Designing a nanobody against a Pseudomonadaceae phage protein

The binder covers a surface where a strand of the target, a phage protein from Pseudomonadaceae, runs beside a helix, with hydrophobic and charged side chains close together. The binder is a 120-residue nanobody, numbered sequentially rather than by an antibody scheme. All structures and binding outcomes here are predictions, with no measurements behind them.

Target: MATVTKITLNGQNHYNFGSECSEADAEGYREWIAQELAENFPGAEIEINEADSTYSVVVEIDDESYYDEARGLKDDVNVFCIDAWDRCPWDWVS

Starting binder: EVQLVESGGGLVQPGGSLRLSCAASGFTFIDYAMAWFRQAPGKEREFVAESDSNGFELYGASVVGRFTMSRDDSKNTVYLQMNSLRAEDTAVYYCAAINMSNTSGEMDYWGQGTLVTVSS

The predicted pose of the binder on its target:
Amino acid sequence: MATVTKITLNGQNHYNFGSECSEADAEGYREWIAQELAENFPGAEIEINEADSTYSVVVEIDDESYYDEARGLKDDVNVFCIDAWDRCPWDWVS
Amino acid sequence: EVQLVESGGGLVQPGGSLRLSCAASGFTFIDYAMAWFRQAPGKEREFVAESDSNGFELYGASVVGRFTMSRDDSKNTVYLQMNSLRAEDTAVYYCAAINMSNTSGEMDYWGQGTLVTVSS
């Protein structure tokens, strides 16, 4: 049974997040989402990159024997990140 | 007619590098996730890497840190950069495609494969 061993989020900066998002909001989100991912994918290394790059998510797994399972794990990370964006309190700049 | 044409395979020494290419035609490229699989003699085909058009990438543990997949939508081509090659990487490498709406887990299309041999 495969598990997620690393999640890398690229392009995590205020330019990609939108015009209403300040640099301070983006920093808060990066810290918040790193904690959220670590709690929900235990054992996974979490890397959040703010560099000015295209948005992407890289998922690494420990067992590539079954593609269906591997793709399911990638989809789980995808759904989690979408839901997390909507759940984020956006309140660390005050 | 759908075609996936792999290239770049060959003989390489351990520790060496190769870059595989897969040129796709006959379908709307951005609707598909593209993947690499490999099959060593006497073994079942195994997943290597996947890249979809939404920016999601997936790597197996046996290749992480050594292989990097990339995707050029303007050329309908994917690549697999293989570094720090080992004898266990010896296999026929297959390019494959699956429509992102397909939930069956079975690839829609397969290439014919390109052989990579890692030997001193």

The nanobody's CDR2 pairs backbone to backbone with target Val57 to Ile61, while CDR2, CDR3 and framework residues meet the helix from target Tyr67 to Asn78. Each trial makes replacements in the binder and is compared with the parent sequence, the best design so far.

Problem: Is predicted binding preserved, improved, or reduced with phenylalanine in place of Tyr59 and serine in place of Gly105?

Solution: Reduced. In CDR2, Tyr59 rests on target Val58 and pairs with the strand's backbone; in CDR3, Gly105 grazes target Tyr67 and Asp68. The variant has no reliable placement, and either replacement could be responsible.

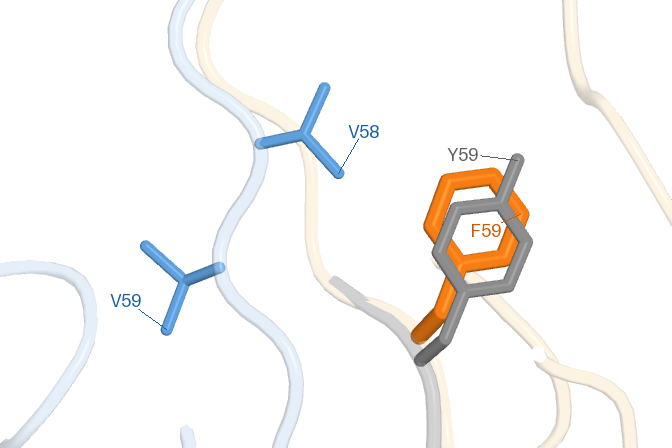
Phenylalanine (orange) in place of Tyr59 (gray), with target Val58 and Val59 (blue). In every panel, a dashed line is a polar contact in that particular model; the text counts only contacts that most of the models share.

Problem: Does modelled binding survive leucine in place of Glu57 intact?

Solution: Yes, and it improves. Both CDR2 residues form backbone hydrogen bonds with target Val57 and Val59 and lie against target Val58. A hydrophobic side chain probably suits that valine better than a carboxylate does. Leu57 joins the parent sequence.

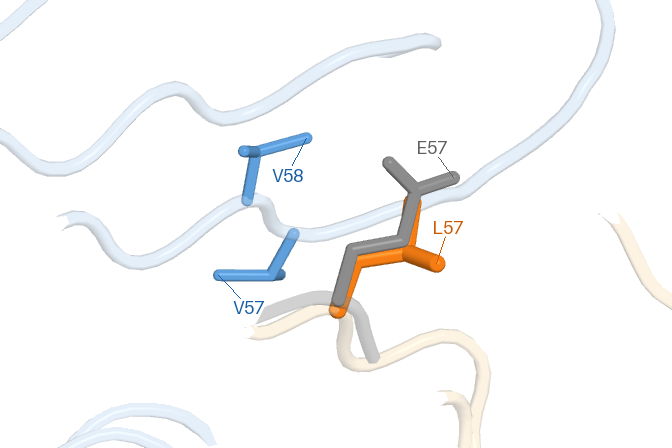
Leucine in place of Glu57, with target Val57 and Val58.

Problem: May I ask whether histidine in place of Asn99 is bad news for predicted binding?

Solution: No, neither good nor bad. A backbone hydrogen bond from this CDR3 position to target Arg71 fades to a glancing contact, apparently at little cost. The parent sequence keeps Asn99.

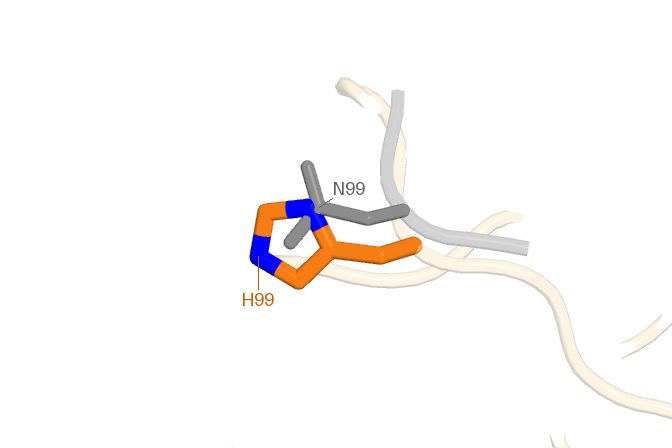
Histidine in place of Asn99, with no target residue near enough to draw.

Problem: Could you advise whether tryptophan in place of Phe56, with isoleucine in place of Leu58, weakens or strengthens the predicted grip?

Solution: It weakens it. Within CDR2, Trp56 keeps phenylalanine's contacts with target Val57, Lys74, Val77 and Asn78. Ile58 still meets the helix at target Ala70 and Lys74 but loses Val59 and Ile61 on the strand. Leucine's shape may bridge the two better, although tryptophan's bulk could also contribute.

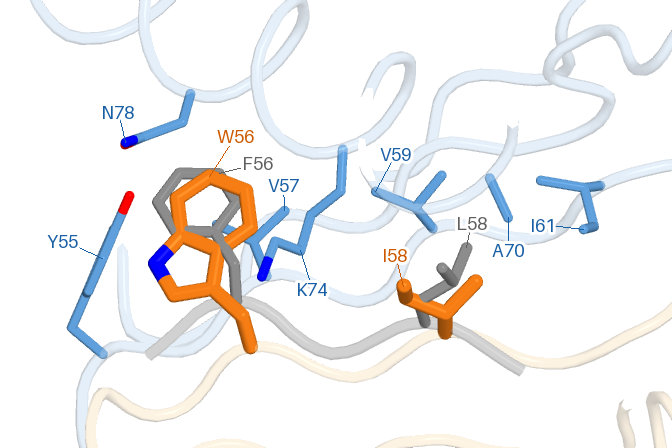
Tryptophan in place of Phe56 and isoleucine in place of Leu58, with target Val57, Val59, Ile61, Ala70, Lys74 and Asn78.

Problem: Is computed binding preserved, improved, or reduced with isoleucine in place of Asp52?

Solution: Greatly reduced. Asp52, in CDR2, forms a salt bridge with target Lys74. Isoleucine cannot complement that charge, which may explain why the variant finds no dependable fit.

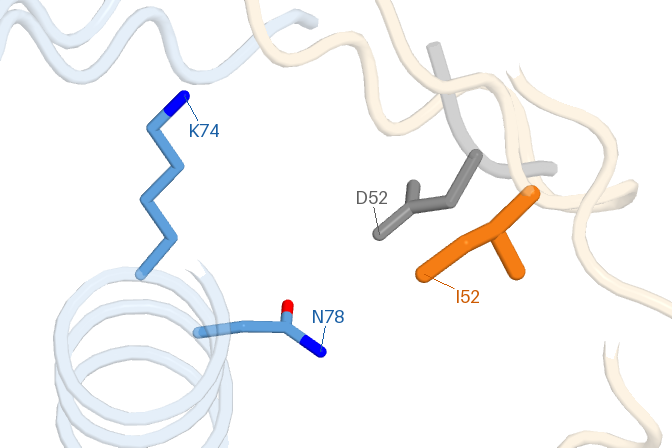
Isoleucine in place of Asp52, with target Lys74 and Asn78.

Problem: Does predicted binding stay intact with tryptophan in place of Glu50 and isoleucine in place of Met107?

Solution: No, it weakens sharply. CDR2's Glu50 hydrogen-bonds to target Tyr67 and forms salt bridges with target Arg71 and Lys74, while CDR3's Met107 leans on the same tyrosine. The variant's position is uncertain. Trading the acid for a bulky ring is a plausible cause, but the replacements are not tested apart.

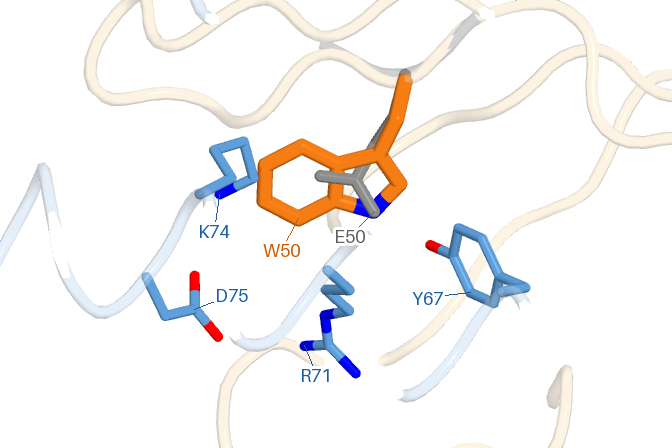
Tryptophan in place of Glu50, laid onto the earlier design's pose, with target Tyr67, Arg71, Lys74 and Asp75.

Problem: If you don't mind my asking, is aspartate in place of Tyr59 bad news for modelled binding?

Solution: Yes, it is bad news. Tyrosine covers target Val58 and pairs with the backbone of target Val59, whereas the variant cannot be placed with confidence. Aspartate generally favors strands poorly and may also be repelled by target Glu60.

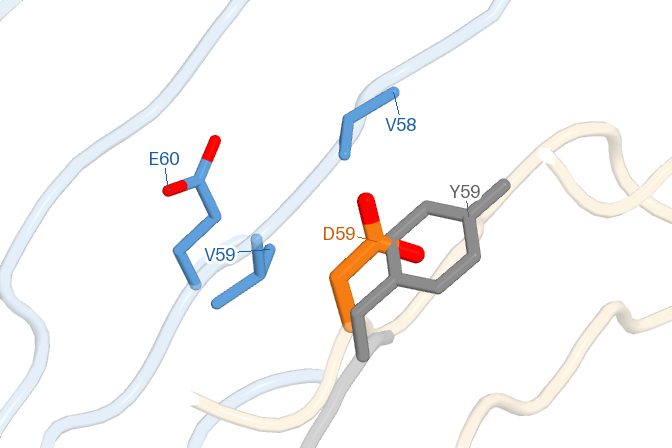
Aspartate in place of Tyr59, with target Val58, Val59 and Glu60.

Problem: Would valine in place of Phe56, with threonine in place of Ser101, weaken or strengthen the expected grip?

Solution: It strengthens it. Val56 gives up target Val77 but retains target Val57, Lys74 and Asn78, so a large ring seems unnecessary. Position 101, in CDR3, has no lasting target contact either way. Valine's preference for strands may help, though neither replacement can be credited alone. Both enter the parent sequence.

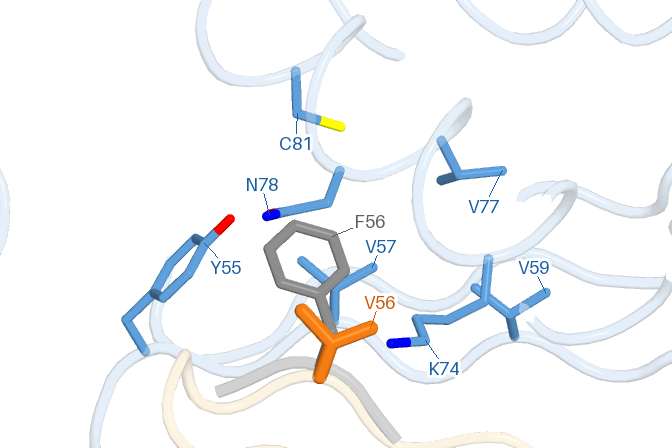
Valine in place of Phe56, with target Val57, Lys74, Val77 and Asn78.

Problem: Is predicted binding preserved, improved, or reduced with threonine in place of Gly55 and histidine in place of Tyr59?

Solution: Reduced. CDR2's position 55 trades its backbone bond with target Val57 for contacts with target Lys74 and Asn78. His59 leaves the strand for target Asp63, and binder Val56 now pairs with target Val57 and Val59. The strand pairing appears to slip out of register, and either replacement might cause that.

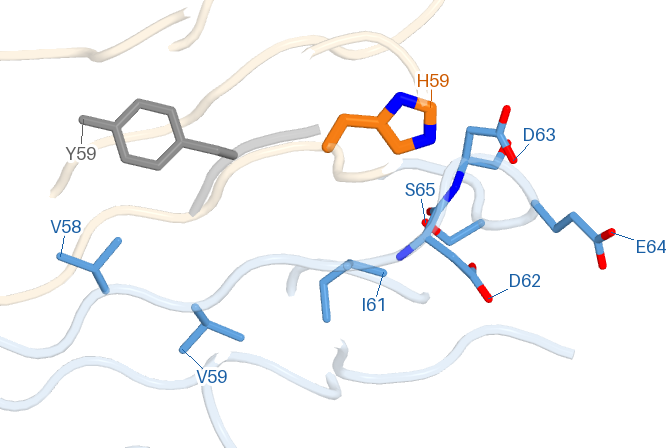
Histidine in place of Tyr59, with target Val58, Val59, Ile61 and Asp63.

Problem: Does computed binding come through asparagine in place of Gly55 intact?

Solution: Yes, and it improves. Asn55 keeps the backbone bond to target Val57 and adds contact with target Ser56. Asparagine tolerates many of glycine's turn conformations, so it may add surface without disturbing the pairing. It is carried forward.

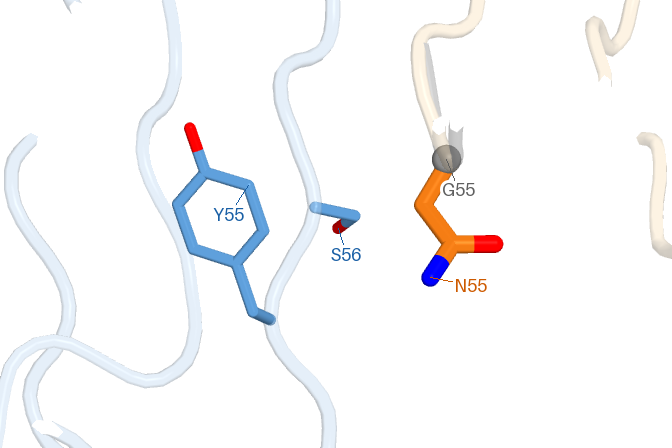
Asparagine in place of Gly55, with target Tyr55 and Ser56.

Problem: Might I ask whether threonine in place of Ser104 is bad news for predicted binding?

Solution: No, it makes little difference. Neither residue at this CDR3 position touches the target consistently, so the extra methyl group probably has nothing to engage. Ser104 stays.

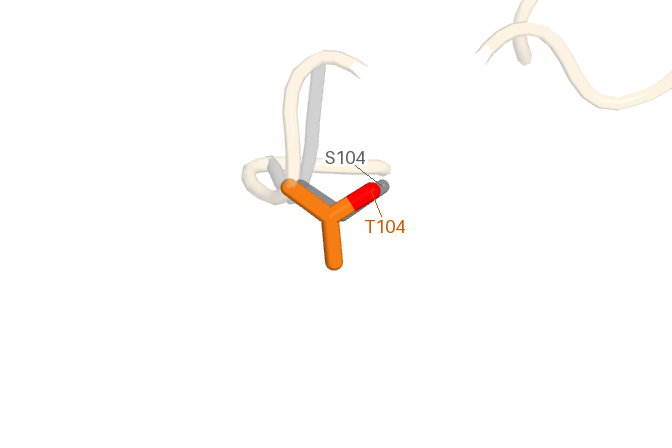
Threonine in place of Ser104, with no target residue near enough to draw.

Problem: Could you kindly say whether histidine in place of Glu50 weakens or strengthens the modelled grip?

Solution: It weakens it. His50 still hydrogen-bonds to target Tyr67 and touches target Arg71 and Lys74, but the salt bridges disappear. Although binder Phe47 gains contact with target Ile61, packing seems a poor substitute for the negative charge.

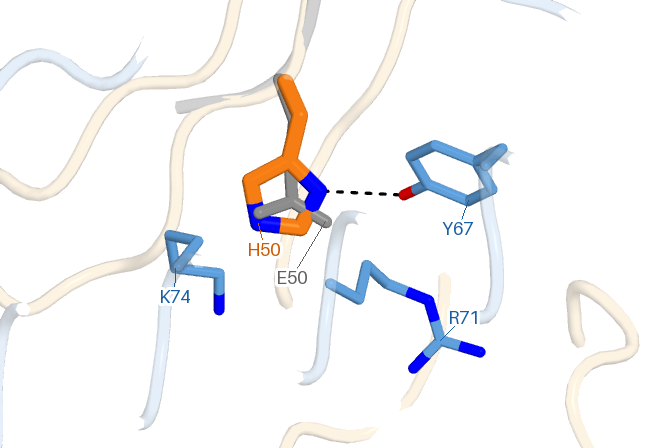
Histidine in place of Glu50, with target Tyr67, Arg71 and Lys74.

Problem: Is expected binding preserved, improved, or reduced with histidine in place of Asn99 and leucine in place of Met107?

Solution: Improved. Position 99 only brushes target Arg71 before and after, and Leu107 sits against target Tyr67 as methionine does, so the contacts do not explain the gain. Because His99 alone is neutral in an earlier parent sequence, the less flexible leucine is the likelier contributor. Both are kept.

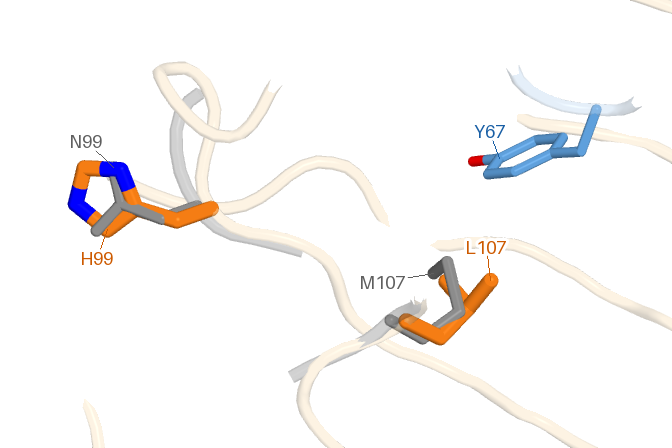
Leucine in place of Met107 and histidine in place of Asn99, with target Tyr67.

Problem: Does predicted binding survive tyrosine in place of Asp52 intact?

Solution: No, it weakens greatly, and no convincing arrangement emerges. Asp52 lies near the like-charged target Asp75, yet its salt bridge with target Lys74 appears to matter more. Tyrosine, like isoleucine, is larger and uncharged.

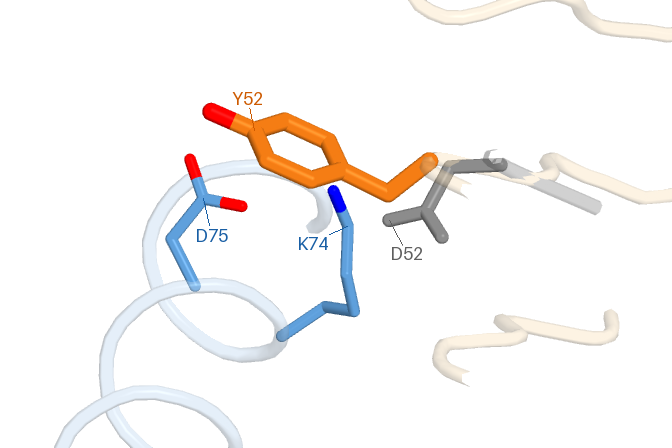
Tyrosine in place of Asp52, with target Lys74 and Asp75.

Problem: May I ask whether leucine in place of Ala35 is bad news for computed binding?

Solution: Yes, it is. This CDR1 position goes from skimming target Tyr67 to pressing against it, and the backbones of binder His99 and Met100 gain hydrogen bonds to target Arg71. However, binder Glu50 loses its salt bridge to that arginine, suggesting that the added bulk disturbs a more valuable interaction.

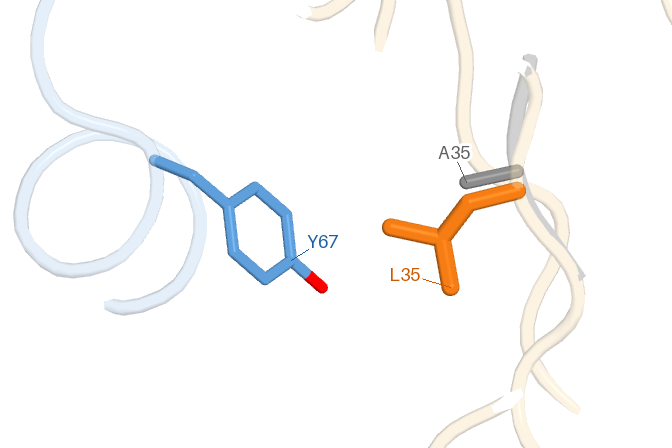
Leucine in place of Ala35, with target Tyr67.

Problem: Could you advise whether valine in place of Tyr59 weakens or strengthens the predicted grip?

Solution: It strengthens it. The binder's new valine keeps the backbone bonds to target Val59 and Ile61 and rests on target Glu60 instead of Val58. Binder Ser51 gains a hydrogen bond to target Tyr55, and binder Phe47 shifts from target Glu64 to Ile61, while binder Asn55 stops packing against target Ser56. Valine favors strands more than phenylalanine, aspartate or histidine does, which may steady the pairing. It joins the parent sequence.

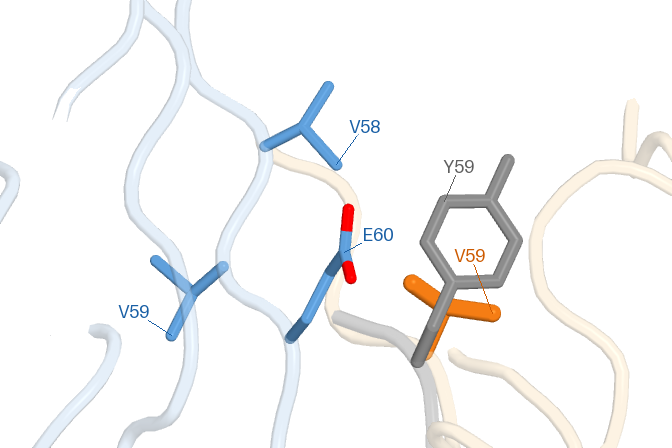
Valine in place of Tyr59, with target Val58, Val59 and Glu60.

The best design overall carries Asn55, Val56, Leu57, Val59, His99, Thr101 and Leu107. It has a confidently modelled interface and is predicted to bind far better than the starting nanobody.

Final binder: EVQLVESGGGLVQPGGSLRLSCAASGFTFIDYAMAWFRQAPGKEREFVAESDSNNVLLVGASVVGRFTMSRDDSKNTVYLQMNSLRAEDTAVYYCAAIHMTNTSGELDYWGQGTLVTVSS

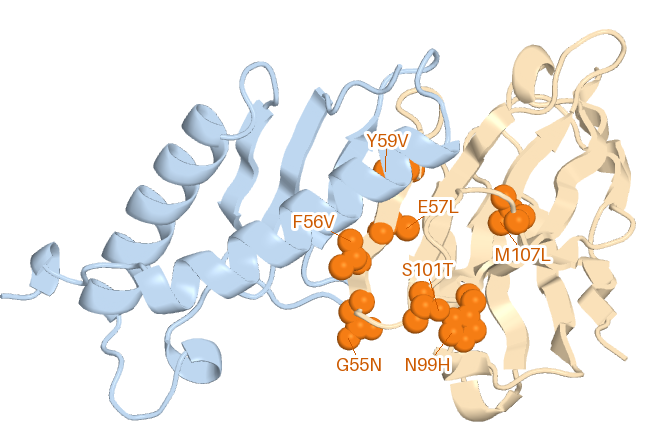
The final complex, with the target pale blue, the binder pale orange and side chains that differ from the start as orange spheres.

Against this target, the predictions favor a CDR2 that pairs in register with the exposed strand. On the binder, that means asparagine at 55, leucine at 57 and valine at 59, with valine at 56 and leucine at 58 supported only by paired replacements. They also favor acids at binder positions 50 and 52, facing target Arg71 and Lys74, and hydrophobic cover for target Tyr67 from binder Phe37, Phe47 and Leu107. They disfavor replacing either acid with a larger uncharged residue, putting aspartate at 59, or adding bulk at 35, even where new contacts appear.